# Fitting a minibinder to a cysteine-bearing loop

A cysteine in a loop, just after a proline, was the landmark of this binding site. Around it lay glycines, an alanine and a second cysteine, with polar and charged residues completing the patch. The target was a DUF1450 domain-containing protein from Negativicutes, and the starting design was a helical minibinder of 69 residues.

Target sequence: MNTLRFCENNMRENMNELVEKAKTEFTNVDIAVEPCLGECGDCAESFIAVANGTLLTADTTHALFERIKNNIGEREVAVTNRRD

Starting binder: SRRLEREKRRLKRELSEAIGIADPLNRLRLALEKAGMLEEAEIVYAEQRIAARRVADLARRIRAIRRLQ

Predicted structure:
Amino acid sequence: MNTLRFCENNMRENMNELVEKAKTEFTNVDIAVEPCLGECGDCAESFIAVANGTLLTADTTHALFERIKNNIGEREVAVTNRRD
Amino acid sequence: SRRLEREKRRLKRELSEAIGIADPLNRLRLALEKAGMLEEAEIVYAEQRIAARRVADLARRIRAIRRLQ
């Protein structure tokens, strides 16, 4: 199951809207907002998410959402290709 | 202005210091979780969250100065 984690301290501008959109668009993904992801340097300078253990960063929430979609899509393809 | 530039530099130093507190706490918390010491990890995570909020506050203040410039 895919995991997606956001940081409470990263909720500025329209980041909350991104989180809600992710909850709506990504079914079967374990989504949570944590008090802290341990990525405070990146959290301070950019919008961040941790998808399947990988830190994703972007300067806009739109760009971050696209990177999240790509990460989940790439993982789904990789899992499918490894199935018998 | 020079005053805003000095304040921004001070905040950036404080930000670096706050990150330097938060990062080791995160590493310690994760190590405690891996060791199964979950109550201890919760205590450390509480301290980590405080340091993380300070990082976020300092970053917000720096962004506010950038908007004035």

All structures and binding outcomes here were computed, not measured. Each variant was compared with its parent, the best design up to that point.

## L28R

Leu28, in the binder's first helix, had no consistent contact with the target. With arginine there, the variant was predicted to bind more tightly, and it became the parent. Arg28 made no consistent contact either, so the contacts did not explain the gain.

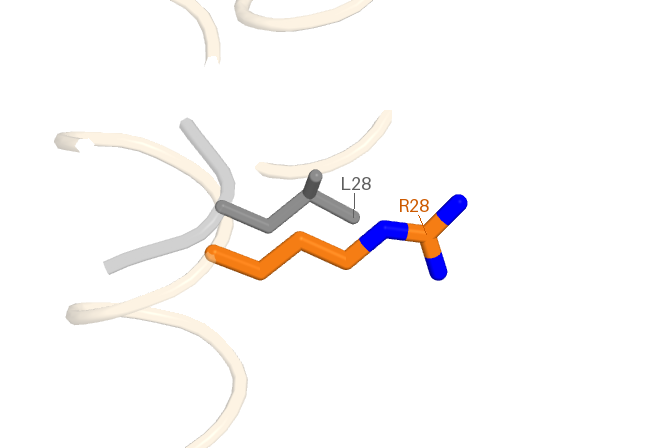
L28R, with the old side chain gray and the new one orange; target residues, blue in other close-ups, are too distant to appear. Here and below, any dashes link polar atoms that lie close in one sampled model; the description keeps to bonds found in a majority of the models.

## A22S/V55I

Ala22 in the binder's first helix and Val55 in its second both rested against target Cys40. Changing them to serine and isoleucine was predicted to be strongly deleterious, and the parent was kept. No reliable bound arrangement emerged. Added polarity or bulk beside Cys40 may have spoiled a close nonpolar fit, though neither mutation was tested alone.

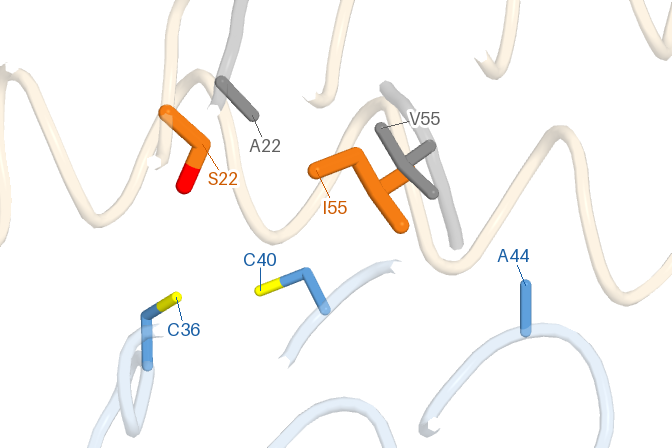
A22S/V55I with target Cys36, Cys40 and Ala44.

## Y45W/A59V

Binder Tyr45 lay against target Cys36 and hydrogen-bonded to its backbone, while binder Ala59 met target Ala44. Enlarging them to tryptophan and valine gave a variant predicted to bind far more weakly. It could not be placed confidently on the target and was dropped. Tryptophan lacks tyrosine's hydroxyl and valine needs more room than alanine, so either could have been responsible.

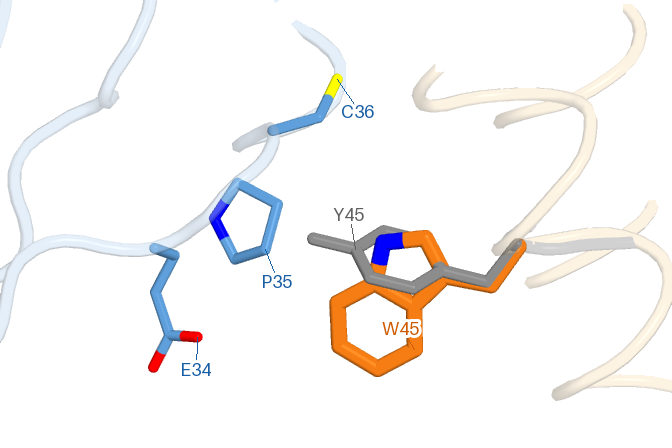
Y45W, overlaid on the parent's pose, with target Glu34, Pro35 and Cys36.

## A56H

Histidine replaced binder Ala56, which sat against target Asn9. Predicted binding became much weaker, and alanine stayed. His56 still touched Asn9 and even added a hydrogen bond to its backbone. The cost of accommodating a larger, polar ring probably outweighed that bond.

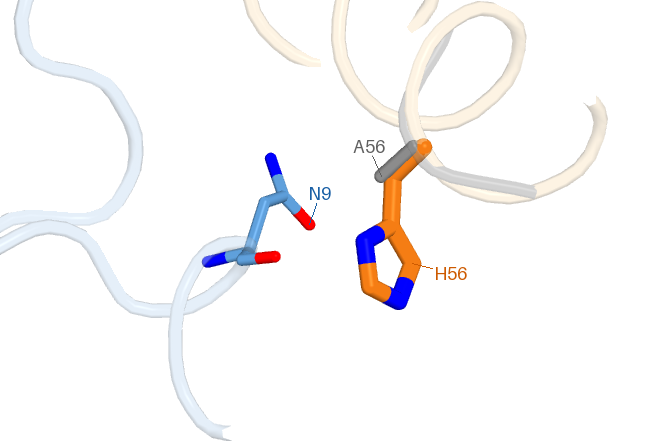
A56H beside target Asn9.

## R53D

Binder Arg53 only grazed target Asn9. Mutating it to aspartate was predicted to be highly deleterious, so the parent stood. The model offered no convincing complex. One possible cause was the new negative charge near target Glu8, the acidic neighbour of Asn9; aspartate is also a poor helix former.

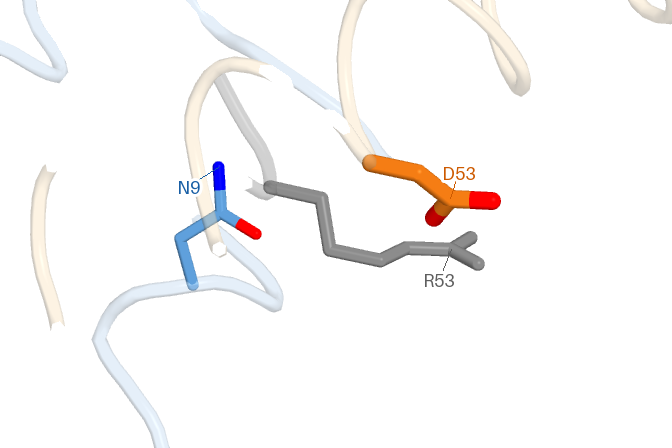
R53D near target Asn9.

## R63E

Binder Arg63 hydrogen-bonded to the backbone of target Ala44 and leaned on target Arg12, bringing like charges together. A variant with glutamate here was predicted to bind much more weakly and was discarded. Its position on the target was uncertain. Although glutamate could in principle attract Arg12, its side chain cannot donate a hydrogen bond to a backbone carbonyl, which may have mattered more.

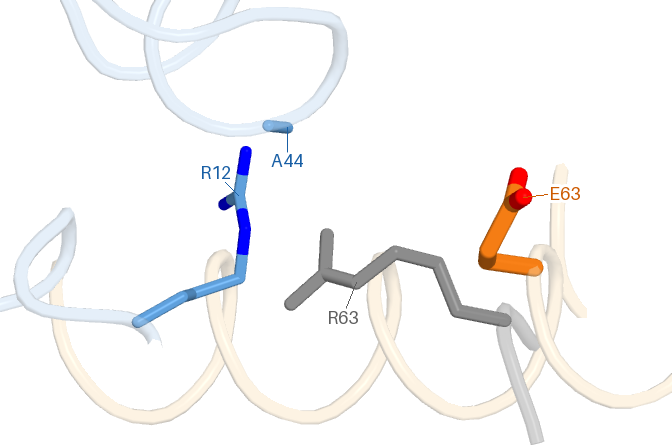
R63E with target Arg12 and Ala44.

## R66I

Near the binder's C terminus, Arg66 brushed target Glu45. Isoleucine in its place was predicted to weaken binding sharply and was not retained. No well-defined binding mode remained. Opposite charges attract without close packing, so the arginine may have contributed more than its light contact suggested.

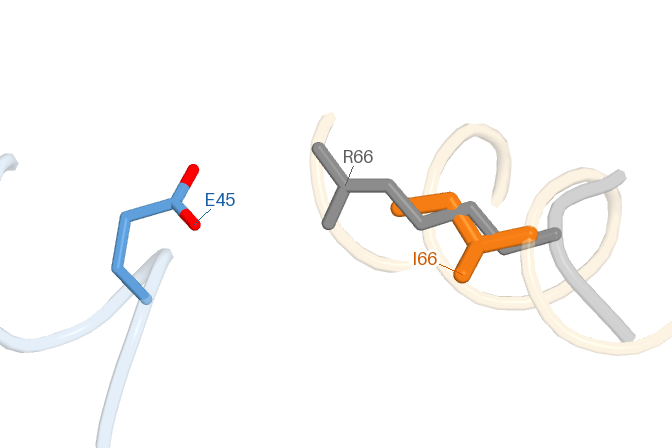
R66I, superimposed on the parent's pose, with target Glu45.

## R49V/A64E

This variant put valine at binder Arg49, which lay against target Pro35, and glutamate at binder Ala64, which had no regular target contact. The pair was predicted to be beneficial and joined L28R in the parent. Val49 kept the Pro35 contact, while Glu64 remained off the interface. A compact hydrocarbon side chain plausibly suited the proline ring, but the gain could not be assigned to either mutation alone.

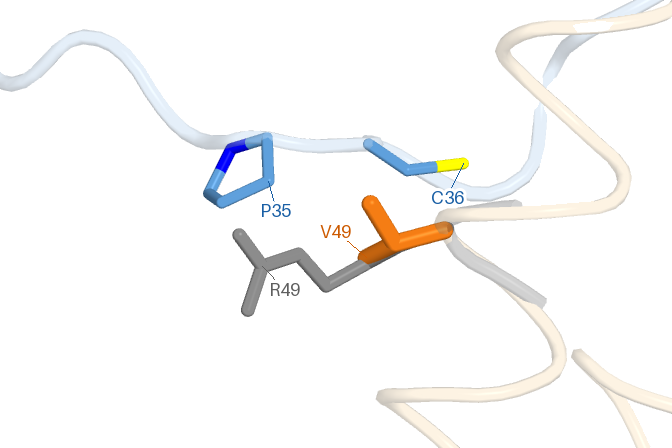
R49V with target Pro35 and Cys36.

## I19E

Binder Ile19 covered target Gly41. With glutamate substituted, the design was predicted to bind far more weakly, leaving the parent unchanged. The variant had no dependable docking position. Glycine leaves its backbone open to close packing, and a carboxylate would likely pay heavily to shed water there.

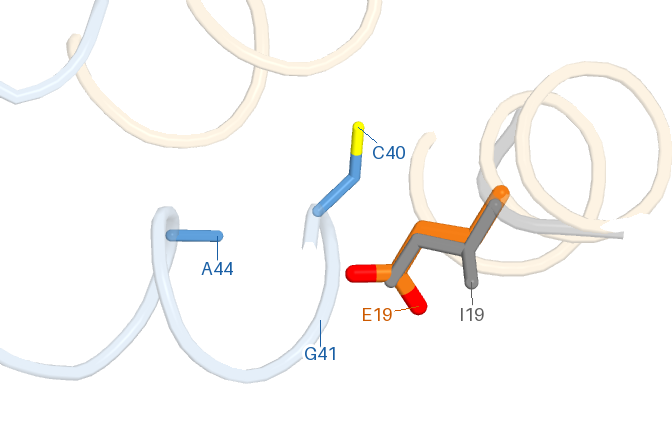
I19E, laid onto the parent's pose, with target Cys40, Gly41 and Ala44.

## P24S

Pro24, in the binder's first helix, made no lasting contact with the target. Serine there led to tighter predicted binding and was carried forward. Ser24 did not engage the target either, but binder Ala22 regained the contact with target Cys40 seen in an earlier parent. Removing a helix-distorting proline may have let this stretch settle against the site.

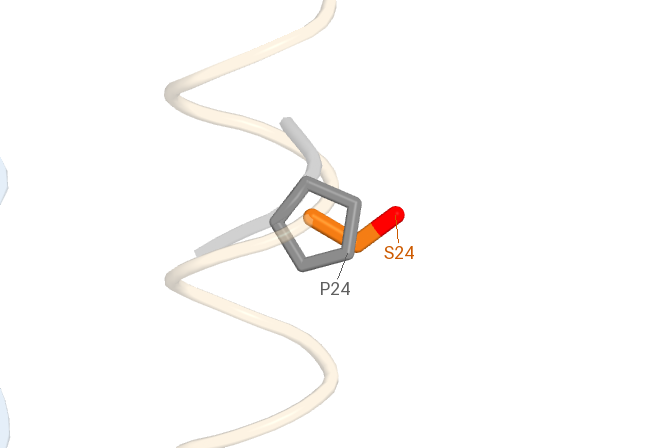
P24S, with no target residue near enough to draw.

## A52V

Binder Ala52 nestled against target Cys36. The mutation to valine was predicted to be severely deleterious and was set aside. No trustworthy complex was obtained. The space beside Cys36 probably had room for a methyl group but not for a branched side chain.

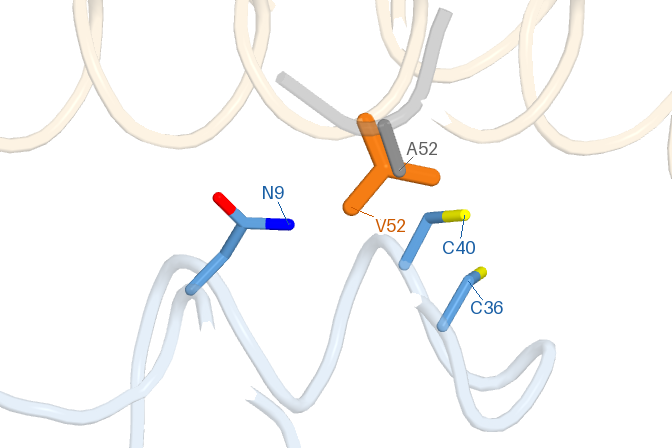
A52V with target Asn9, Cys36 and Cys40.

## Y45L/Q48S

Binder Tyr45 and Gln48 both touched target Cys36, with the tyrosine also bonding to its backbone. Shortened to leucine and serine, they gave a variant predicted to bind much more weakly, and both originals stayed. Neither new residue held a contact with the target. They were presumably too short to reach the loop, although their separate costs were unknown.

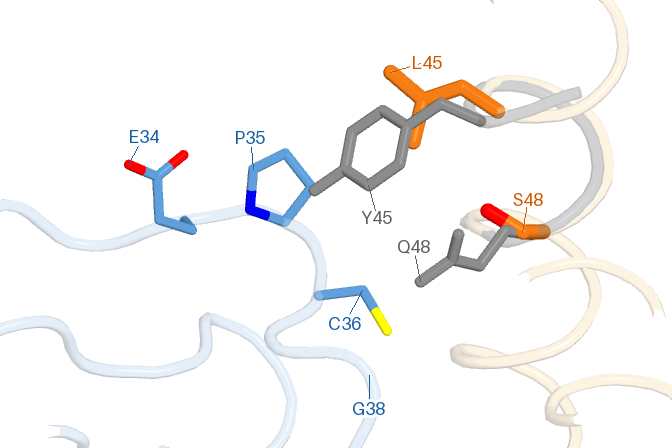
Y45L/Q48S with target Glu34, Pro35, Cys36 and Gly38.

## A52K

Lysine was next to replace binder Ala52, the residue tucked against target Cys36. Predicted binding was far weaker, so the parent was retained. The binder could no longer be positioned with confidence. Lysine and valine differ in charge but both exceed alanine in size, making crowding the simplest shared explanation.

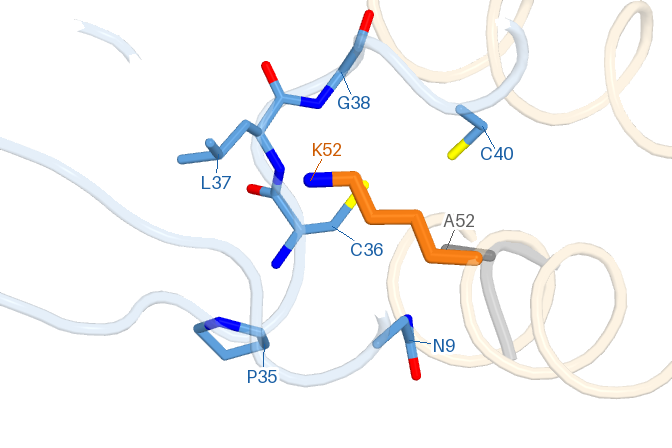
A52K, overlaid on the parent's pose, with target residues including Asn9, Cys36 and Cys40.

## D23S/V49F

Binder Asp23 skimmed target Gly38 and Cys40, and binder Val49 sat on target Pro35. Serine and phenylalanine at these positions were together predicted to be strongly deleterious and were not adopted. Ser23 had no stable contact, while Phe49 still met Pro35. The aromatic ring may have been too bulky, or the aspartate's light contacts may have mattered; this variant could not separate the two.

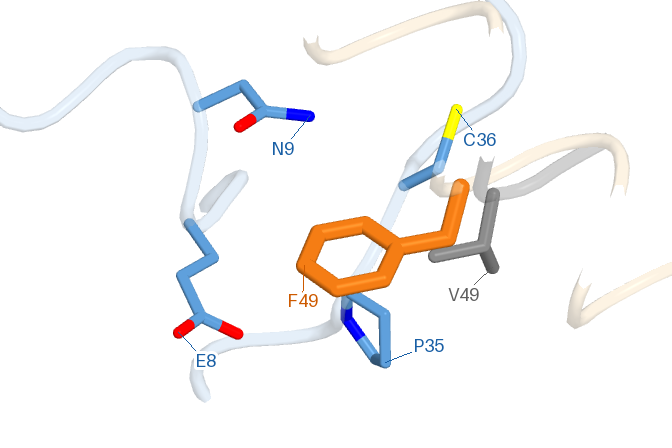
V49F with target Glu8, Asn9, Pro35 and Cys36.

## R63M

Methionine replaced binder Arg63, which touched target Arg12 and bonded to the backbone of target Ala44. The variant was predicted to bind more weakly and did not displace the parent. Met63 made no persistent target contact. As with glutamate, though at a smaller cost, losing arginine's packing and hydrogen bond seemingly outweighed any relief from charge repulsion.

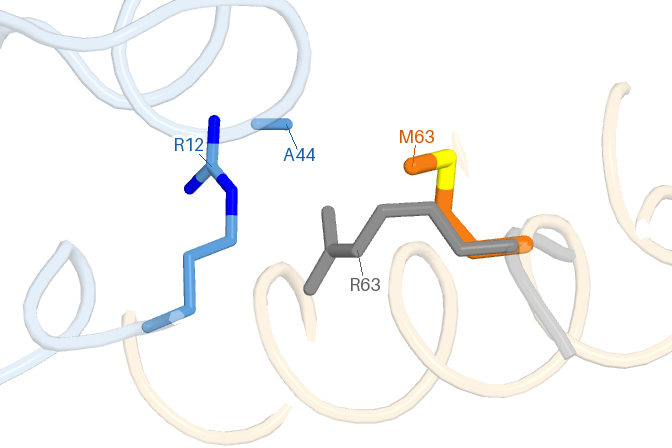
R63M with target Arg12 and Ala44.

## R53Q

In this parent, binder Arg53 lightly touched target Glu8 and Asn9. The change to glutamine was predicted to be roughly neutral, and arginine was kept. Gln53 still grazed Asn9. A positive charge thus appeared dispensable here, suggesting that aspartate's penalty came from its negative charge, shorter reach or poor fit to a helix.

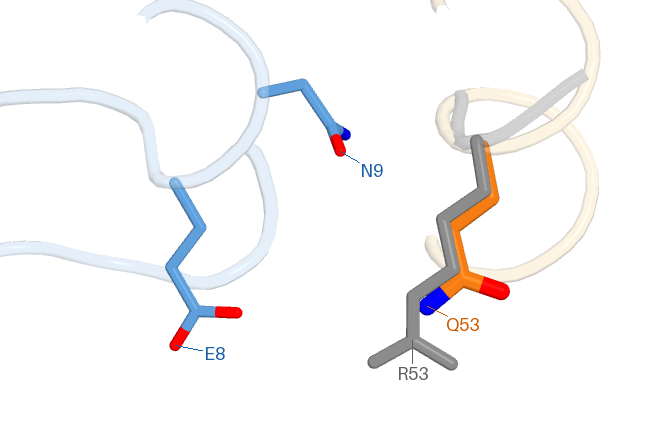
R53Q near target Glu8 and Asn9.

## V55W

Binder Val55, pressed against target Cys40, was mutated to tryptophan. This variant was predicted to bind far more weakly and was rejected. Modelling found no credible placement for it. The large indole ring likely could not fit where the helix approached Cys40, consistent with the earlier variant that included V55I.

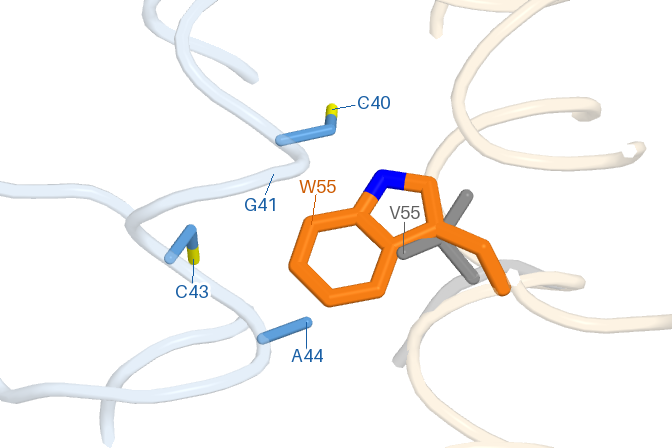
V55W, superimposed on the parent's pose, with target Cys40, Gly41, Cys43 and Ala44.

## P24S/L28R/R49V/A64E

The best design overall carried P24S/L28R/R49V/A64E. It was predicted to bind far more tightly than the starting binder, with a confidently modelled interface. Among its mutated residues, only Val49 consistently touched the target.

Final binder: SRRLEREKRRLKRELSEAIGIADSLNRRRLALEKAGMLEEAEIVYAEQVIAARRVADLARRIREIRRLQ

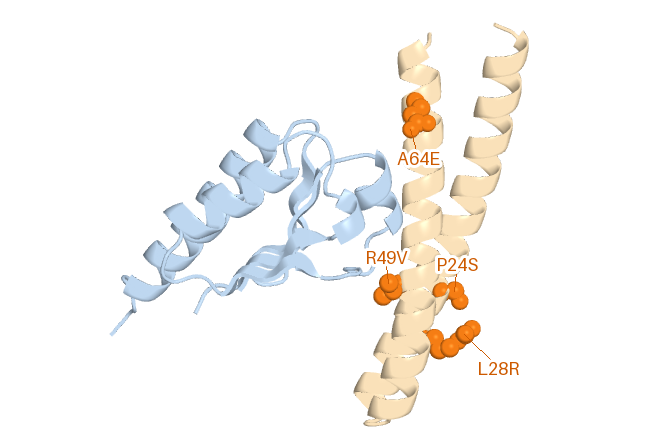
The final complex, with the target pale blue, the binder pale orange and the P24S/L28R/R49V/A64E side chains as orange spheres.

## What this target wanted from a binder

The predictions favored compact nonpolar side chains along the binder's second helix: Ala52 against target Cys36, Val55 against target Cys40 and Ala56 against target Asn9. Binder Val49 on target Pro35 and binder Ala59 on target Ala44 fitted that pattern, though both were tested only in paired mutations. On the first helix, hydrophobic Ile19 was preferred to glutamate over target Gly41. Binder Ala22 met target Cys40, and binder Asn26, never varied, met target Gly38.

Longer side chains were favored where they reached the target's backbone. Binder Tyr45 hydrogen-bonded to target Cys36, with binder Gln48 packed alongside, although neither was mutated alone. Binder Arg63 bonded to target Ala44 and was preferred despite the nearby target Arg12. At the binder's margins, position 66 favored arginine over isoleucine, while position 53 accepted arginine or glutamine.

The predictions argued against extra bulk at binder positions 52, 55 and 56, against acidic residues at 19, 53 and 63, and against giving up the side chains that bonded to the backbone of target Cys36 and Ala44.